The target is a TonB C-terminal domain-containing protein from a Flavobacteriaceae bacterium.

Target sequence: MKRFLLFLPILMISLSSLAQPEPGIASLNFGDAIHIDDVSIEFVELISDSRCPEGVNCIRAGEAIVLVAIYRNGKFSHNKELVFHASGAVNQSAMQLFNSDYLNIHGLALYPYPKGLTKIVDQEYQLELQVN

Starting antibody Fv, with heavy (HC) and light (LC) chains each numbered sequentially: VH: EVKLHQSGAELVNPGASVKISCKAPGYTFTFRLIEWVKQRPGHGLEWIGEILTNSGNTNYNEKFKDKATFTADTSSNTAYMQLSSLTSDDSAVYYCAKRIKFYWGQGTTVTVSS VL: DIELTQSPSSMYASLGERVTITCKASQDIDGKLNWFQQKPGKSPKTLIYHTSNLHDGVPSRFSGSGSGQDYSLIISSLEFEDMGIYYCLQTDDSPYTFGGGTKLELK

The predicted pose of the binder on its target:
Amino acid sequence: MKRFLLFLPILMISLSSLAQPEPGIASLNFGDAIHIDDVSIEFVELISDSRCPEGVNCIRAGEAIVLVAIYRNGKFSHNKELVFHASGAVNQSAMQLFNSDYLNIHGLALYPYPKGLTKIVDQEYQLELQVN
Amino acid sequence: EVKLHQSGAELVNPGASVKISCKAPGYTFTFRLIEWVKQRPGHGLEWIGEILTNSGNTNYNEKFKDKATFTADTSSNTAYMQLSSLTSDDSAVYYCAKRIKFYWGQGTTVTVSS
Amino acid sequence: DIELTQSPSSMYASLGERVTITCKASQDIDGKLNWFQQKPGKSPKTLIYHTSNLHDGVPSRFSGSGSGQDYSLIISSLEFEDMGIYYCLQTDDSPYTFGGGTKLELK
């Protein structure tokens, strides 16, 4: 009497969920690499960090510049510089590390944000990646 | 200040090979990415390529991929560039530089005799 | 390859004058533009890295600016020691490429 209408909505929700790729967020420590399918991303170096620290007045907002290495099937492909503006401005195409029909990897954020006069030690940096 | 020290000038015959060294001070833990650059009189500066010293990964300008070979020895903080099959067009000053803030070496003059 | 066009190719300027040297890229390079000074018989000396970051020990009369395809090096008040050739370099895409240089001479 009321059993057939309840099945249709559940089935449609399940099919929609299975068809869509889920975005993922990955954290990559300084000097480490992450492996996603046949792609690897290595956090090779912190080139500079001129971002205006919290609690400090600066003339410029500044930016942090990170070098990553991109590997395909265990072989080195190329290096890429990622620029993280203190203003929060994002150039989406400049953050892209890998793009295919079924996998997109791009830079998302760099932690920590500088505070006061305390210097960040290179090993404290974490690069955040968006994996779709 | 971080200073890179390159090997001395070379006078070589056509067809020979030469190996240029680029050494960073022993306290330099950021000796990871080394750029190599060529300068001929009147021809400006040309990027030859780069090496990630800890992995040995290299990225060559296509123009130089059959001319230059990069290696590194992390225990001595030294990067190397070998130039092969030398011709008069290879007579130049060759520089190394750290990618981080672009600290430059003093240059190595290579002269290929005629 | 990304082409960098420096302007002017050479110039004369007086002590105390404000000097501007430009570097135009053939495509957007996302601020990945560096400036070097070279004096006769010397290696290049880095002035500015990544558009506007002043290199260690470089006098504050040097500054850099720009975005996208258009970049400038500015010397606010020219000094005798500033004579030489100035080069830009892009590090956005391989092969990395230098500008043709700008020769700066005193009047």
């Amino acid at each position: 009497m009321k059993r057939f209408l309840l099945f249709l909505p559940i089935l449609m929700i399940s099919l929609s969920s299975l068809a869509q790729p889920e975005p993922g967020i990955a954290s990559l420590n300084f000097g480490d690499a992450i492996h996603i399918d046949d792609v690897s991303i290595e956090f090779v170096e912190l080139i500079s960090d001129s971002r205006c620290p919290e609690g400090v007045n600066c003339i410029r907002a500044g930016e942090a510049i990170v070098l990553v290495a991109i590997y395909r099937n265990g072989k080195f492909s190329h290096n890429k510089e990622l620029v993280f503006h203190a203003s929060g401005a994002v150039n989406q195409s400049a953050m892209q590390l890998f793009n295919s029909d079924y996998l997109n990897i791009h830079g998302l954020a760099l932690y920590p944000y500088p505070k006061g006069l305390t210097k960040i030690v290179d090993q404290e940096y974490q690069l955040e990646l968006q994996v779709n | 200040e971080v200073k890179l020290h390159q090997s001395g000038a070379e006078l070589v015959n056509p067809g020979a090979s030469v190996k240029i060294s680029c050494k960073a001070p022993g306290y330099t833990f950021t000796f990871r990415l080394i750029e190599w650059v060529k300068q001929r009189p009147g021809h400006g500066l040309e990027w030859i390529g780069e090496i990630l010293t800890n992995s040995g990964n290299t990225n060559y300008n296509e123009k130089f991929k059959d001319k230059a070979t990069f290696t590194a020895d992390t225990s001595s903080n030294t990067a190397y560039m070998q130039l092969s099959s030398l011709t008069s067009d290879d007579s130049a000053v060759y520089y190394c530089a750290k990618r981080i803030k672009f600290y430059w070496g003093q240059g190595t003059t290579v002269t290929v005799s005629s | 390859d990304i082409e960098l066009t420096q302007s002017p190719s050479s110039m004369y300027a007086s002590l105390g004058e404000r000097v501007t040297i430009t570097c135009k890229a053939s495509q957007d390079i996302d601020g990945k533009l560096n400036w070097f000074q070279q004096k006769p018989g010397k290696s290049p000396k880095t002035l500015i890295y990544h558009t506007s970051n002043l290199h260690d020990g470089v006098p504050s009369r040097f500054s850099g600016s720009g975005s996208g395809q258009d970049y400038s090096l500015i010397i606010s008040s020219l000094e005798f020691e500033d004579m030489g050739i100035y080069y830009c370099l892009q590090t956005d895409d391989s092969p990395y490429t230098f500008g043709g240089g700008t020769k700066l001479e005193l009047k």

All structures and binding effects described here are computed, not measured.

## Variant 1: CDR-H1, H2 and L1

With lysine in place of HC Arg32, tyrosine in place of HC Asn54 and lysine in place of LC Asp30, predicted affinity falls below that of the starting design. Neither antibody has a reliable placement on the target, so contacts cannot explain the decline. The starting design is retained.

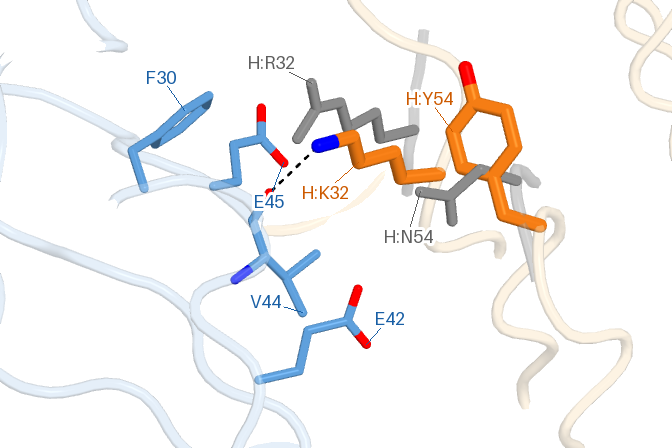
HC Arg32 to lysine and Asn54 to tyrosine (old side chains gray, new orange), with target Phe30, Glu42, Val44 and Glu45 in blue. These views use one predicted model apiece and draw its polar contacts as dashes; the discussion ignores those that don't recur across predictions.

## Variant 2: CDR-H3 and L1

In the variant with methionine in place of HC Arg99, leucine in place of HC Ile100 and tyrosine in place of LC Lys32, the predicted hold is weaker. Two positive charges are removed, but the binding mode remains uncertain and the cause unclear.

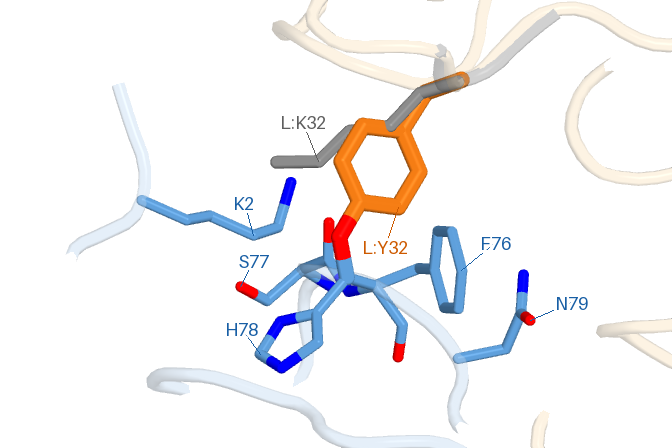
LC Lys32 to tyrosine with target Phe76, Ser77, His78 and Asn79, the old binder overlaid on the new pose.

## Variant 3: CDR-H3 and L2

Given serine in place of HC Ile100 and glutamine in place of LC Ser52, predicted engagement intensifies. A credible complex emerges, with HC Ser100 resting against target Glu45 and hydrogen-bonding to the backbone of target Ile47, and LC Gln52 meeting target Arg60. A small polar side chain may suit the exposed backbone better than isoleucine, though neither substitution is isolated. This becomes the best design so far.

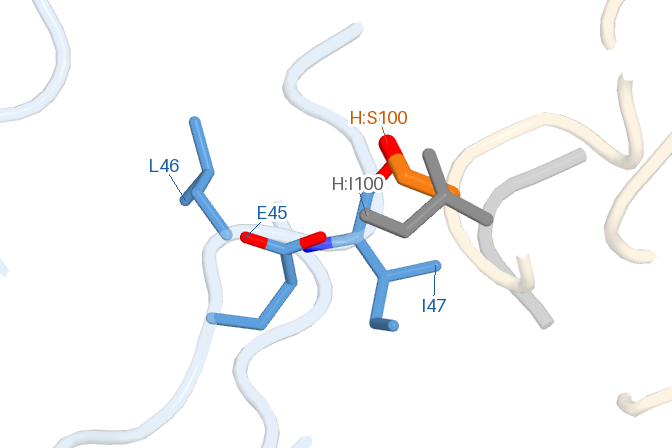
HC Ile100 to serine, with target Glu45, Leu46 and Ile47.

## Variant 4: CDR-H2 and L2

Under isoleucine in place of HC Thr58 and tyrosine in place of LC Asn53, predicted affinity moves downward. In the parent, HC Thr58 only grazes target Phe76, whereas LC Asn53 hydrogen-bonds to target Arg60 and Glu63. The variant has no dependable pose, possibly because tyrosine cannot mimic a compact amide that both donates and accepts hydrogen bonds.

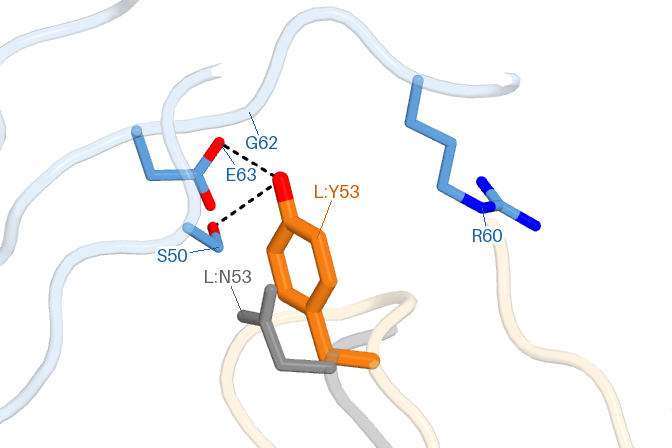
LC Asn53 to tyrosine, with target Ser50, Arg60 and Glu63.

## Variant 5: CDR-H3 and L3

With tyrosine in place of HC Ser100 and aspartate in place of LC Thr91, the modelled hold is much weaker. No clear binding mode survives. The ring may crowd the spot where serine meets target Glu45 and Ile47, while aspartate brings negative charge to a position that brushes target Glu81. Either could be responsible.

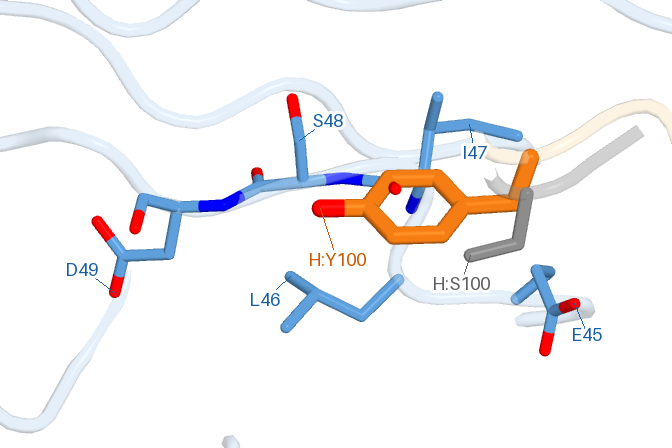
HC Ser100 to tyrosine with target Glu45, Ile47 and Ser48, the variant overlaid on the earlier pose.

## Variant 6: CDR-H1, H2 and H3

For the variant with tyrosine in place of HC Leu33, glutamate in place of HC Ser55 and alanine in place of HC Ser100, predicted engagement wanes sharply. Its placement becomes uncertain. In the parent, HC Leu33 lies against target Leu67 and HC Ser55 skims target Tyr71. Added bulk at these sites, or the loss of the HC Ser100 hydroxyl near target Ile47, may contribute.

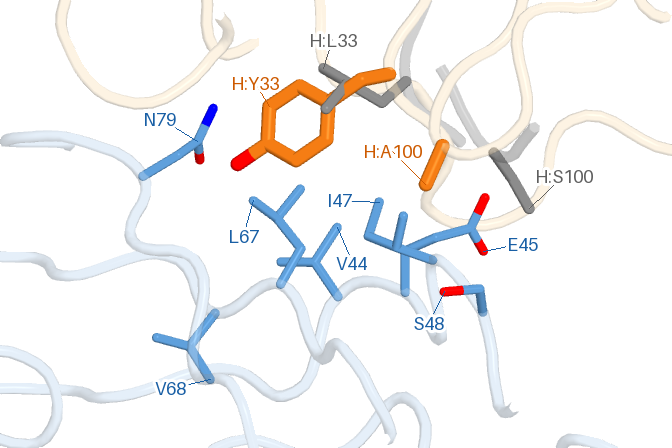
HC Ser100 to alanine and Leu33 to tyrosine with target Glu45, Ile47 and Leu67, the variant overlaid on the earlier pose.

## Variant 7: CDR-H2, H3 and L2

Under phenylalanine in place of HC Leu52, isoleucine in place of HC Ser100 and serine in place of LC Gln52, computed affinity drops steeply. The latter two substitutions undo variant 3, and the pose is again unresolved. That reversal could suffice, so it is unclear whether phenylalanine can take over leucine's contact with target Phe76.

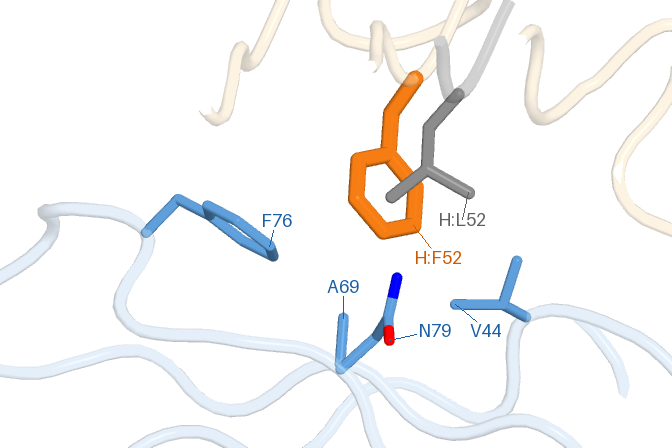
HC Leu52 to phenylalanine, with target Val44, Phe76 and Asn79.

## Variant 8: CDR-H1, L2 and L3

In the variant with lysine in place of HC Arg32, arginine in place of LC Asn53 and leucine in place of LC Thr91, the predicted hold is far weaker. No trustworthy pose remains. HC Arg32 normally contacts target Val44 and hydrogen-bonds to its backbone, which lysine may do less well. Arginine at LC 53 could pair with target Glu63 but might repel target Arg60, and leucine puts a hydrocarbon near target Glu81.

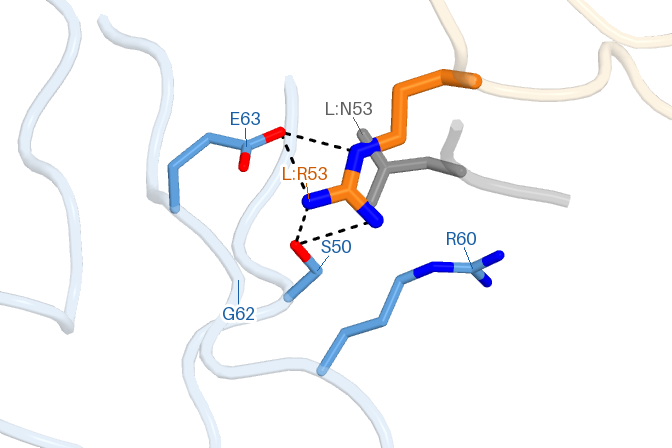
LC Asn53 to arginine, with target Ser50, Arg60 and Glu63.

## Variant 9: CDR-L1 and LC framework

Given serine in place of LC Asp30 and lysine in place of LC Tyr49, modelled engagement wanes. The parent's aspartate hydrogen-bonds to target Asn91, and its framework tyrosine leans on target Ser48. The variant cannot be placed reliably, perhaps because a flexible lysine replaces a broad ring. Variant 3 remains the best design so far.

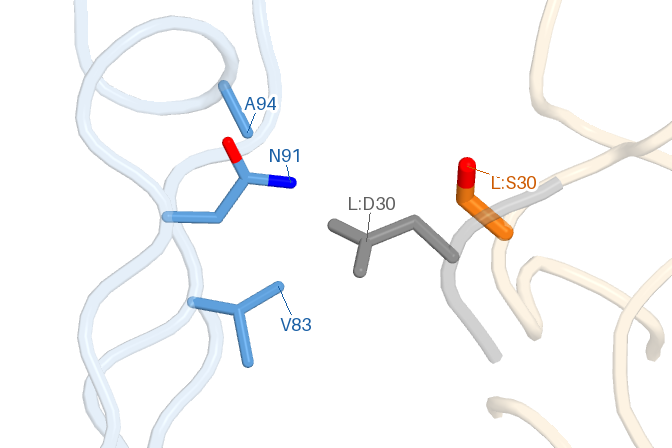
LC Asp30 to serine, with target Val83, Asn91 and Ala94.

## Variant 10: CDR-H2

Under tyrosine in place of HC Asn54, predicted affinity moves strongly upward. Asparagine makes no lasting contact, whereas tyrosine lies across target Glu42 and Val44 and hydrogen-bonds to Glu42. Its longer reach, with a ring for the nonpolar surface and a hydroxyl for the acid, probably explains the gain.

Elsewhere, HC Leu52 reaches target Asn79 and LC Asp30 reaches target Ala94, while HC Ser100 leaves target Glu45. The substitution, which showed no benefit in the combination of variant 1, is carried forward.

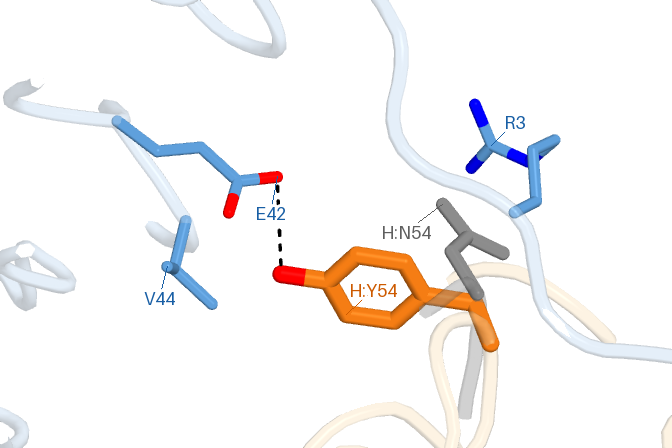
HC Asn54 to tyrosine, with target Glu42 and Val44.

## Variant 11: CDR-L1

With lysine in place of LC Asp30, the predicted hold is much weaker. Aspartate hydrogen-bonds to target Asn91 and sits against it and Ala94, while the lysine variant has no settled pose. In this background, the charge reversal appears to remove a useful hydrogen-bond acceptor without compensation.

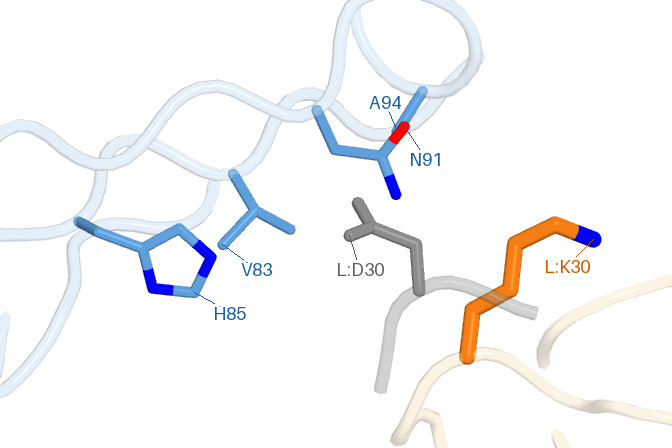
LC Asp30 to lysine, with target His85, Asn91 and Ala94.

## Variant 12: CDR-H2

Given aspartate in place of HC Asn59, predicted engagement persists essentially unchanged. Asparagine merely brushes target Phe76, and the similarly sized aspartate brushes Phe76 and His78. Such light contact may leave the new charge little to affect. Asparagine is kept.

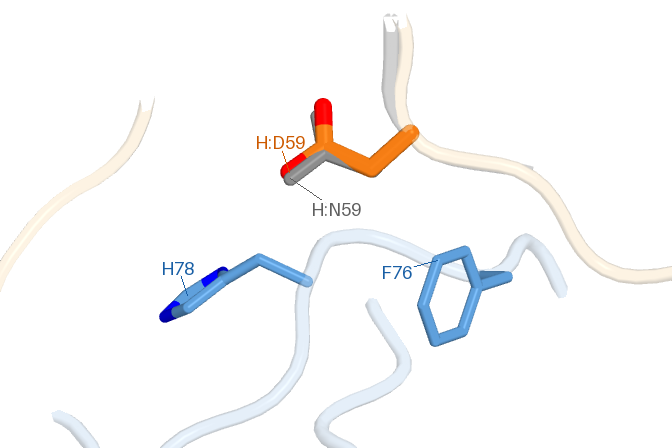
HC Asn59 to aspartate, with target Phe76 and His78.

## Variant 13: CDR-H2

Under valine in place of HC Asn57, computed affinity falls sharply. Valine still meets target Phe76 but cannot make asparagine's hydrogen bond to target Tyr71. HC Leu52 also loses target Phe76 and Asn79, and HC Tyr54 loses target Val44. The branched side chain seems to unseat the loop, and new contacts from other loops do not compensate.

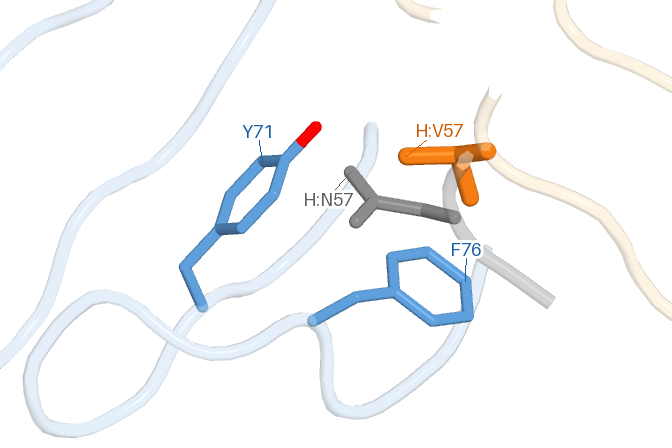
HC Asn57 to valine, with target Tyr71 and Phe76.

## Variant 14: CDR-H1 and L1

In the variant with valine in place of HC Leu33, lysine in place of LC Asp30 and asparagine in place of LC Lys32, the predicted hold is far stronger. It becomes the best design so far.

The local contacts hardly explain this. HC Val33 only skims target Val44, Leu67 and Asn79, where leucine pressed on Leu67. LC Asn32 grazes target Glu81, giving up lysine's hydrogen bond to its backbone. LC Lys30 trades target Asn91 for Ser93, keeps Ala94 and approaches the like-charged target Lys80.

Elsewhere, HC Glu50 and Asn59 settle against target Phe76, and HC Asn59 hydrogen-bonds to the backbone of target Ser77, although HC Leu52 leaves target Asn79 and LC Gln52 leaves target Arg60. The smaller residues may let the antibody reseat. Since LC Lys30 alone was strongly unfavorable in variant 11, its effect appears to depend on the accompanying substitutions.

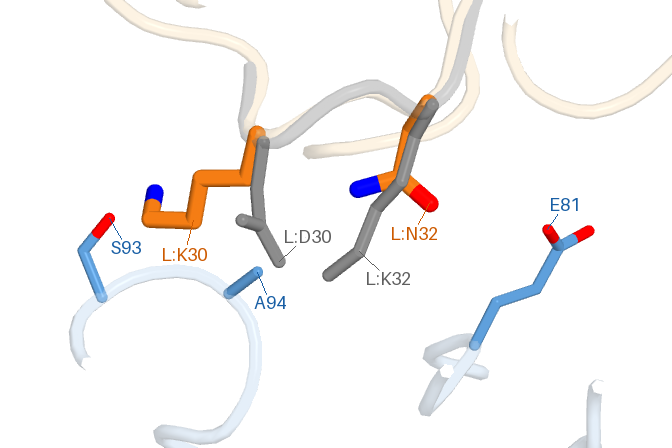
LC Asp30 to lysine and Lys32 to asparagine with target Glu81, Ser93 and Ala94, the old binder overlaid on the new pose.

## Variant 15: CDR-H2, L1 and L2

Given phenylalanine in place of HC Tyr54, serine in place of LC Asn32 and valine in place of LC Asn53, predicted engagement declines. Phenylalanine makes no steady contact, suggesting that tyrosine's hydroxyl secures the ring by target Glu42 and Val44. Valine forfeits the hydrogen bond to target Glu63. These losses apparently outweigh serine's new hydrogen bond to target Glu81.

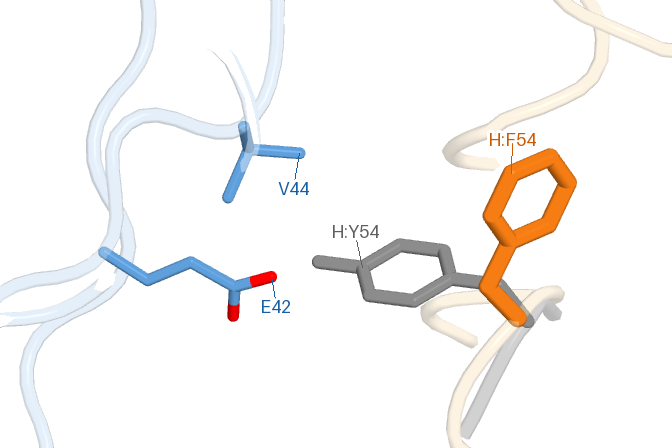
HC Tyr54 to phenylalanine, with target Glu42 and Val44.

## Variant 16: CDR-H2 and L1

Under tyrosine in place of HC Asn59 and glutamine in place of both LC Asp28 and LC Lys30, predicted affinity moves far downward. LC Gln30 keeps target Ser93 and Ala94 without the like-charge pairing, while LC Gln28 loses a faint contact with Ser93. HC Tyr59 retains target Phe76 but not the hydrogen bond to target Ser77. HC Glu50 also parts from Phe76, and HC Tyr54 from target Glu42, so disruption of CDR-H2 is a plausible cause.

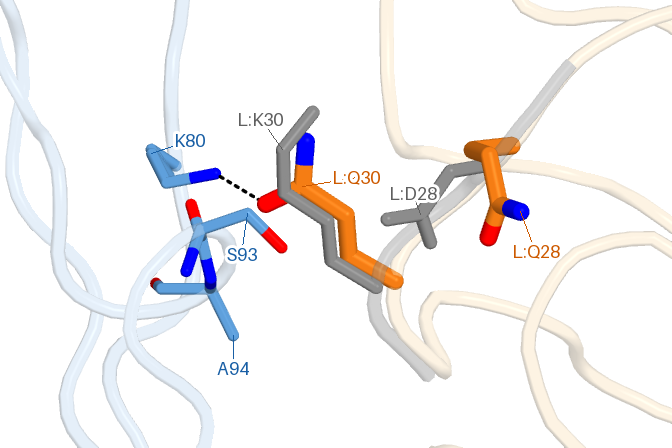
LC Lys30 and Asp28 to glutamine, with target Lys80, Ser93 and Ala94.

## Variant 17: CDR-H1 and H2

With threonine in place of HC Val33 and tyrosine in place of HC Glu50, the modelled hold is much weaker. Threonine contacts target Leu67 more fully and hydrogen-bonds to target Glu45. Tyrosine keeps glutamate's partners, target Phe76 and Asn79, now bonding to the latter's backbone. However, HC Asn59 loses target Phe76 and Ser77, perhaps displaced by the larger ring. Neither substitution is kept.

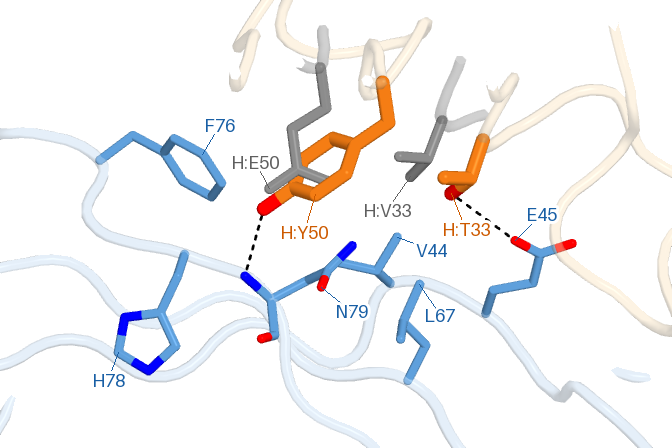
HC Glu50 to tyrosine and Val33 to threonine, with target Glu45, Leu67, Phe76 and Asn79.

## What the predictions favor

Variant 14 is the best overall, with a confidently modelled interface and far stronger predicted binding than the start. It carries HC Val33, Tyr54 and Ser100, and LC Lys30, Asn32 and Gln52.

Final sequence: VH: EVKLHQSGAELVNPGASVKISCKAPGYTFTFRVIEWVKQRPGHGLEWIGEILTYSGNTNYNEKFKDKATFTADTSSNTAYMQLSSLTSDDSAVYYCAKRSKFYWGQGTTVTVSS VL: DIELTQSPSSMYASLGERVTITCKASQDIKGNLNWFQQKPGKSPKTLIYHTQNLHDGVPSRFSGSGSGQDYSLIISSLEFEDMGIYYCLQTDDSPYTFGGGTKLELK

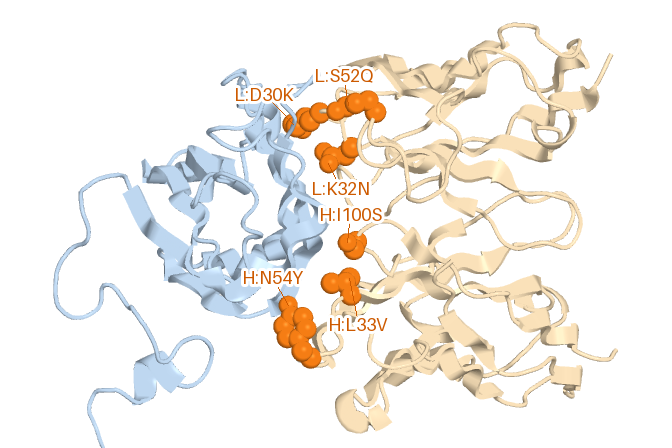
The final complex, with target pale blue, binder pale orange and side chains that differ from the start as orange spheres.

The predictions favor a binder that covers the target's strands with closely fitted polar and nonpolar groups. The clearest preference is tyrosine at HC 54, against target Glu42 and Val44. Target Phe76 is best surrounded by modestly sized side chains: HC Glu50, Leu52, Asn57 and Asn59.

Charges are paired, HC Lys98 with target Glu45, HC Arg99 with target Glu81 and LC Asp92 with target Lys80. HC Arg32 hydrogen-bonds to the target Val44 backbone, and the amides of LC Gln52 and Asn53 to target Glu63. The rings of LC Tyr49 and His50 together cover target Ile47, Ile65 and Val83. Most of these roles are inferred from contacts rather than single substitutions.

The predictions disfavor valine at HC 57 and, in combinations, larger rings at HC 33, 50, 59 or 100 and replacement of LC Asn53. Lysine at LC 30 is favored only alongside HC Val33 and LC Asn32. Above all, avoid gaining a local contact at the cost of the fit of CDR-H2.